Scientist: The target is a transcription regulator from Lactiplantibacillus, with this sequence: MICRLLAKHVIKDNQAMFIDPSTTTAYLPNYLTERQNIKVITDNLQFAVAANQMTNLTLFLTGGSLRPNSNSLLGSHTIQDIGMFRPQLAIVSCSTLDNTGAYIADMEQADVKIAMMRSARESILVADHTKFQSDNSDYIQLAKFPAWSTIVTDVAPADHFLNEMKRLGVKVIYPKAK

The starting minibinder is: LTPKQKRIYERRTKAFKRQIELYKQSPLMSPEQVKEAERELQIFKEEFEEDPDSFDPDSKKGNYKILGDPNYN

The predicted pose of the binder on its target:
């Protein structure tokens, strides 16, 4: 759901982008078959494996450290590699969001996402419907709205959220109800 | 389906199938990740059958909303 909306409405030909995928967006390369000359900078091994098969994508996989059983590269070398680029987009995920901003519980993951958002010209937030909640364990703020120009989700958000994003000038992309 | 819609469906289906094969062969991917990729292929097929226009990057049709874009309601 989220991947088709990103591929249709957000990602354009001849763009460079950071992608910090979630489990939902790990399959995004499979949706980009009609796009041309896409450059991707990623810190994620799962995404890199998928993207490497695609001839229309040029991939930069960051350096850094892996945690055991993790697909994410983290740490100062990851952040240094991100700082080398100034792409059009940063496509990042979060653990939770509310009307104020997006949140996460892991500092090293937060540092990478913040570095991506700082270096890109425009930031896109991806979050499925399960993320629209407060969670006290997600104590690290990635940013406040309107730090992202666009939010992409899989279910229509609550009216109070849509009203706040409209007030802030943040685009929200979601599928219509069946 | 239009010829363009058929090409999109075929290309994306092929990309999913290659990804599933790479995951099955990779020591970095768990059995759970392989099952997830197989499920995502099935979800893609079902969503395409329901709304093929939403998968065409050049189409303005499709079952979605963009808050804050006057060209889409």

Colleague: All structures and outcomes here are computed predictions, untested by experiment.

Scientist: True or false: changing the binder by E40Q, in helix 2, is predicted to favor binding.

Colleague: False; predicted binding is about the same, so E40 stays. Glutamate and glutamine both rest against target Y27, suggesting that this contact doesn't need the charge.

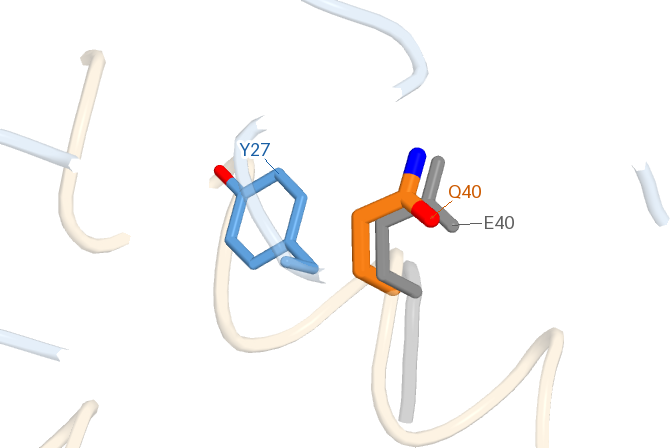
Binder change E40Q beside target Y27, with the old side chain gray, the new one orange and the target blue. The close-ups each come from a single predicted structure, whose polar contacts are dashed; the discussion ignores those that don't recur across predictions.

Scientist: Is F55H, in a binder loop, modelled as a tighter or a looser binder?

Colleague: Much tighter in the prediction, and it becomes the working design. The smaller, more polar histidine keeps phenylalanine's contact with target R4 but leaves target Y31, while binder A15 gains contact with target M54. Those shifts don't readily explain so large a gain.

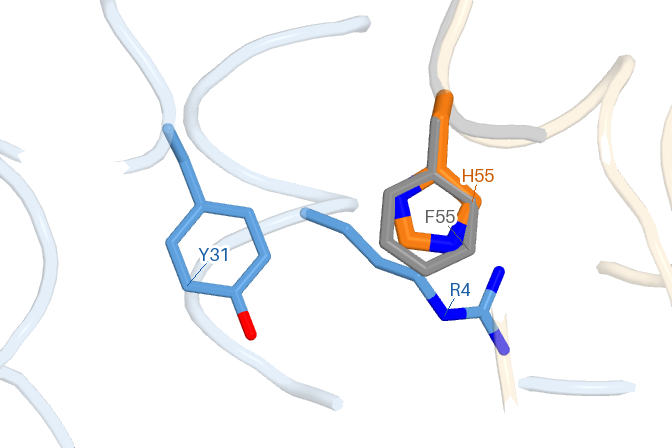
Binder change F55H with target R4 and Y31.

Scientist: Would you expect L67F, in the binder's strand, to destabilise the complex?

Colleague: No, stability likely stays the same, and L67 remains. Either residue touches target L162 and K166 and forms a backbone hydrogen bond with V172. The ring loses leucine's packing against V172 at no apparent cost.

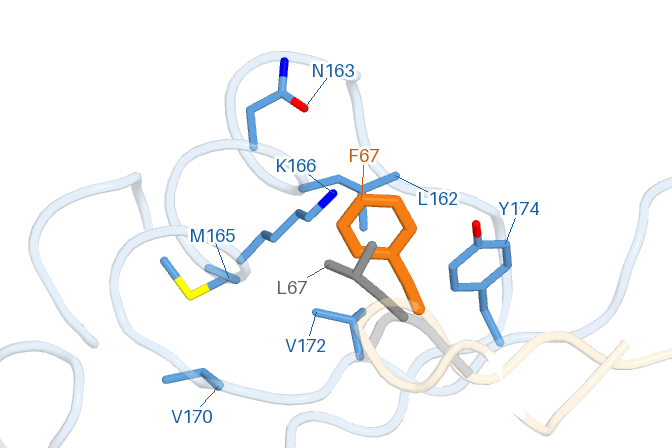
Binder change L67F among target residues including L162, K166 and V172.

Scientist: Does R12M, in the binder's helix 1, leave affinity intact?

Colleague: Yes, predicted affinity is intact, though without a gain R12 stays. Methionine still lies against target Y31 and T33, but gives up arginine's hydrogen bonds to T33 and the Y31 backbone, and its salt bridge with E34. Binder N63 also loses its side-chain bond to the backbone of target K176.

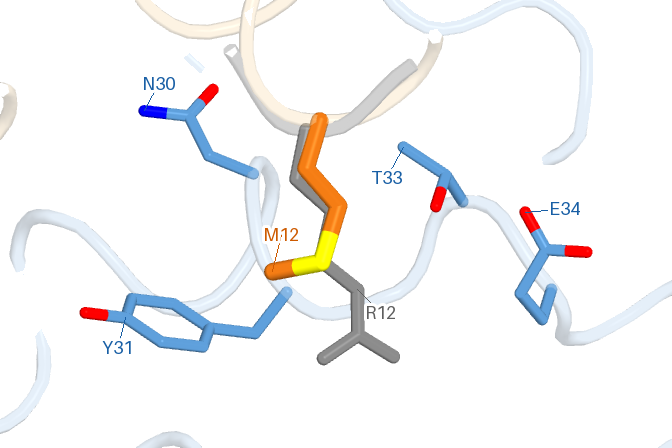
Binder change R12M with target N30, Y31, T33 and E34.

Scientist: Is F16N, in the same helix, predicted to strengthen or weaken binding?

Colleague: It is predicted to weaken it, so F16 stays. Phenylalanine spans target Y27, N30 and Y31, whereas asparagine reaches only N30, probably lacking the broad surface that suits the tyrosines. Nearby, binder R12 trades its hydrogen bonds to target Y31 and T33 for the N30 backbone, and binder E40 bonds to Y31.

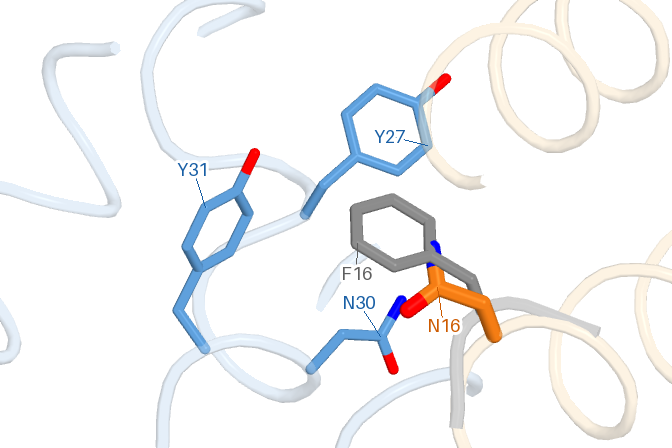
Binder change F16N with target Y27, N30 and Y31.

Scientist: How does F16I affect the binder's recognition of the target?

Colleague: Predicted recognition suffers greatly, and the change is dropped. Isoleucine also keeps only target N30, and binder R12 loses its salt bridge with target E34. Being hydrophobic apparently isn't enough to replace the ring.

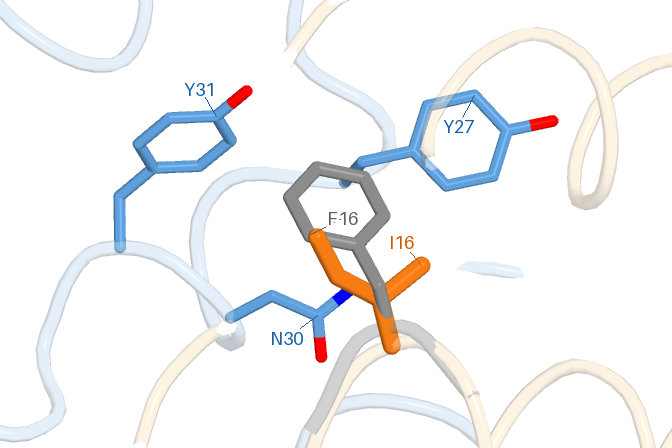
Binder change F16I with target Y27, N30 and Y31.

Scientist: True or false: K65F, in the binder's strand, is expected to favor binding.

Colleague: False; expected binding hardly moves, so K65 remains. The backbone hydrogen bond and packing with target Y174 persist, as one might expect where strands pair through their backbones. The ring adds contact with target K176, while binder N63's side chain loses its bond to that residue's backbone.

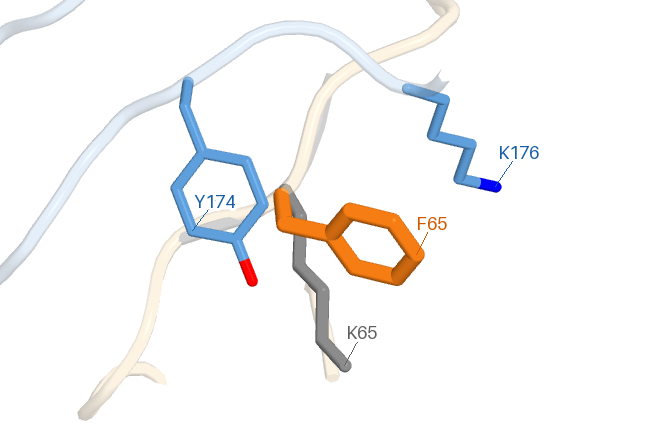
Binder change K65F with target Y174 and K176.

Scientist: Does E47H, in helix 2, make a tighter or a looser binder than the working design?

Colleague: Neither; computed affinity is similar, and E47 stays. Histidine keeps the contact with target M1 but forfeits the salt bridge to target R4.

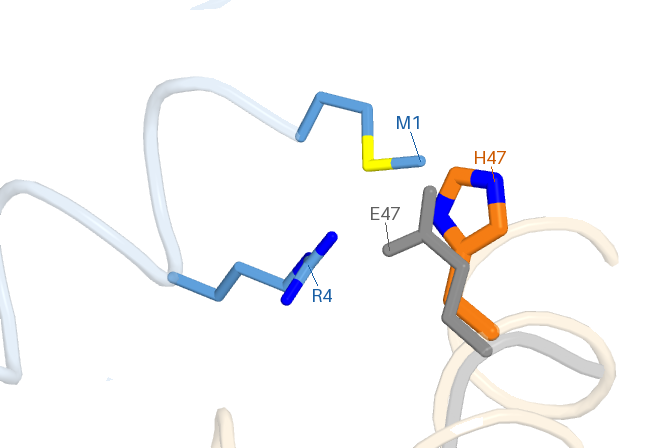
Binder change E47H with target M1 and R4.

Scientist: Would you expect E47L, at the same position, to destabilise the complex?

Colleague: No, stability is likely unchanged, as is the working design. Leucine likewise touches target M1 without bridging to R4, and binder R12 loses its hydrogen bond to target T33. Together, these steps suggest that E47's salt bridge contributes little.

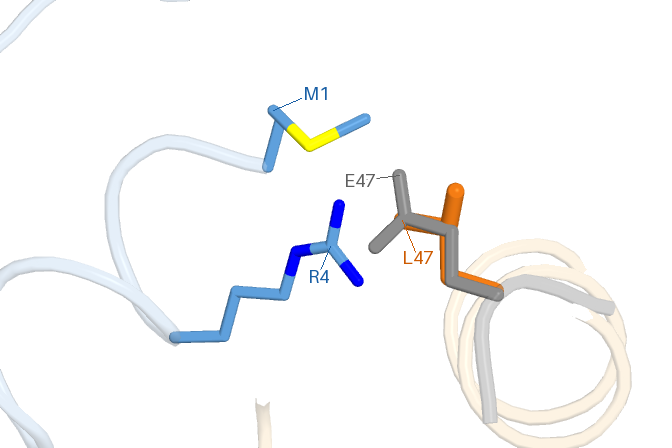
Binder change E47L with target M1 and R4.

Scientist: Does F16L, in helix 1, leave the binder's affinity intact?

Colleague: No, predicted affinity drops, so F16 stays. Leucine touches target N30 but loses Y27 and Y31, and a new hydrogen bond from binder E40 to Y31 doesn't appear to compensate. As with asparagine and isoleucine, the likely shortcoming is the missing ring's reach.

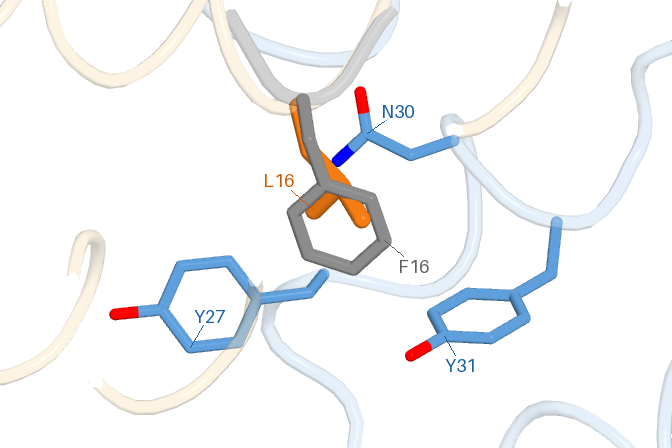
Binder change F16L with target Y27, N30 and Y31.

Scientist: Is Y23F, further along that helix, predicted to strengthen or weaken binding?

Colleague: Neither; predicted binding holds level, and Y23 remains. In the working design, tyrosine only grazes target Q46 and A50. Phenylalanine, lacking the hydroxyl, settles against Q46 and V49, and binder S54 gains packing with target R4, without evident benefit.

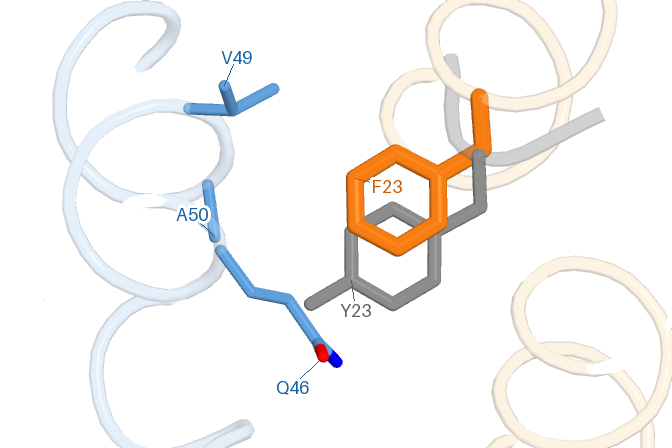
Binder change Y23F with target Q46, V49 and A50.

Scientist: What does R12F, in the binder's helix 1, do to recognition?

Colleague: Modelled recognition suffers badly, so R12 stays. The ring touches only target Y31, losing arginine's hydrogen bonds, its packing with T33 and its salt bridge with E34. Binder F16 also loses target Y27, and binder F44 loses target Y31, which binder E40 and H55 now contact. The damage may come from this wider rearrangement.

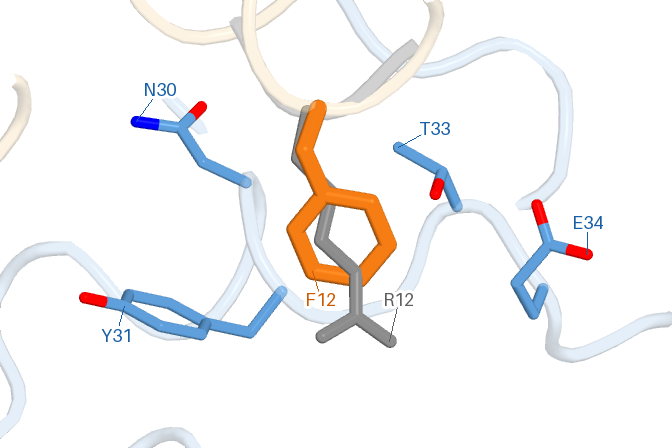
Binder change R12F with target N30, Y31, T33 and E34.

Scientist: True or false: L22F, also in helix 1, is predicted to favor binding.

Colleague: False; predicted binding is essentially unaffected, and L22 remains. Leucine lies against target Q53, whereas phenylalanine meets V49. Binder A15 loses its backbone hydrogen bond to Q53, and binder Q19 loses contact with target A50, so this patch seems to tolerate some repacking.

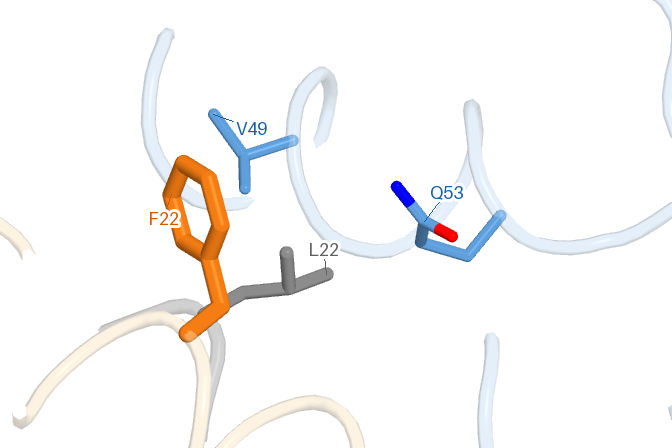
Binder change L22F with target V49 and Q53.

Scientist: Is S59T, in a binder loop, modelled as tighter or looser?

Colleague: Tighter, by prediction, so it joins F55H in the working design. Serine and threonine both hydrogen-bond through their backbone to target K8, and binder R12 loses its bond to target T33. The contacts don't explain the gain, though threonine's branched side chain might steady the loop.

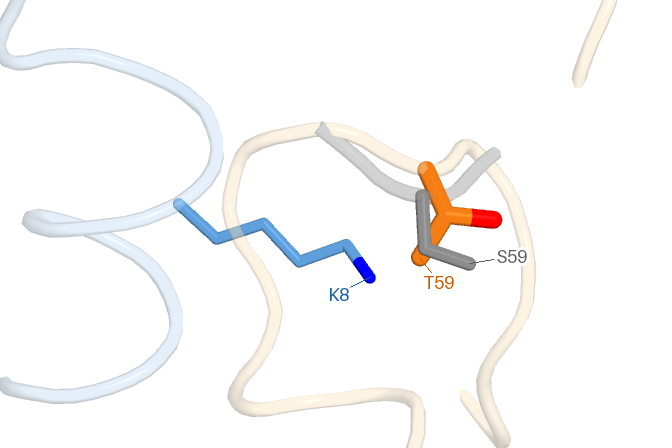
Binder change S59T with target K8.

Scientist: With T59 in place, would you expect the binder change R12M to destabilise the complex?

Colleague: Yes, the complex is likely much less stable, so R12 stays. Methionine again packs against target Y31 and T33 while losing the bond to Y31's backbone and the E34 salt bridge. This time, as with R12F, binder F16 loses target Y27 and binder F44 loses target Y31; binder E36 also stops packing against Y27. Since the earlier R12M step is neutral, the disturbed tyrosine packing seems a better explanation than the salt bridge alone.

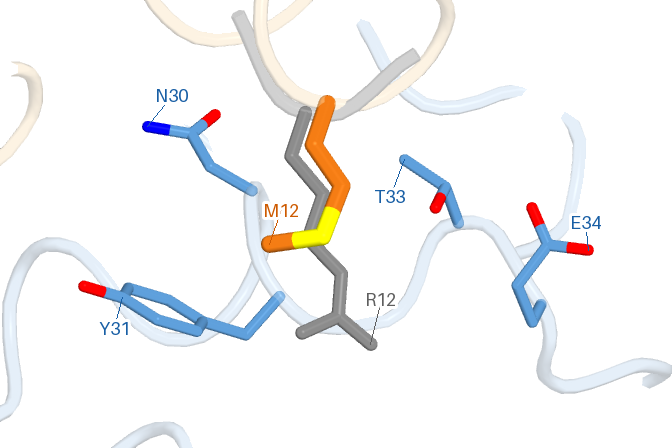
Binder change R12M beside target N30, Y31, T33 and E34.

Scientist: Which design comes out best overall?

Colleague: The one carrying F55H and S59T, predicted to bind far better than the start: LTPKQKRIYERRTKAFKRQIELYKQSPLMSPEQVKEAERELQIFKEEFEEDPDSHDPDTKKGNYKILGDPNYN

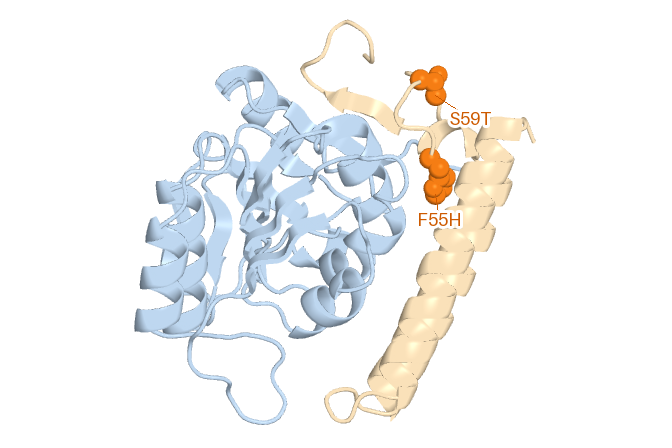
The whole final complex, with the target pale blue, the binder pale orange and binder changes F55H and S59T as orange spheres.

Scientist: What does this target want from a binder?

Colleague: The predictions favor a helix that covers target Y27, N30 and Y31, with phenylalanine at binder position 16; asparagine, isoleucine and leucine all fall short. Arginine is the dependable choice at binder position 12, reaching target Y31, T33 and E34. Avoid phenylalanine there, and don't assume that methionine, tolerated in one design, carries over to another.

In the binder's loop, the predictions favor histidine over phenylalanine at 55, beside target R4, and threonine over serine at 59, beside target K8, although the reasons are uncertain. The binder's strand pairs with the backbone of target V172 and Y174, and keeps that pairing with phenylalanine at 65 or 67. Neither those rings, nor phenylalanine at binder position 22 or 23, nor removing the charge at 40 or 47, brings a predicted gain. Above all, avoid disturbing binder F16's contact with target Y27, which is lost in every variant predicted to bind worse.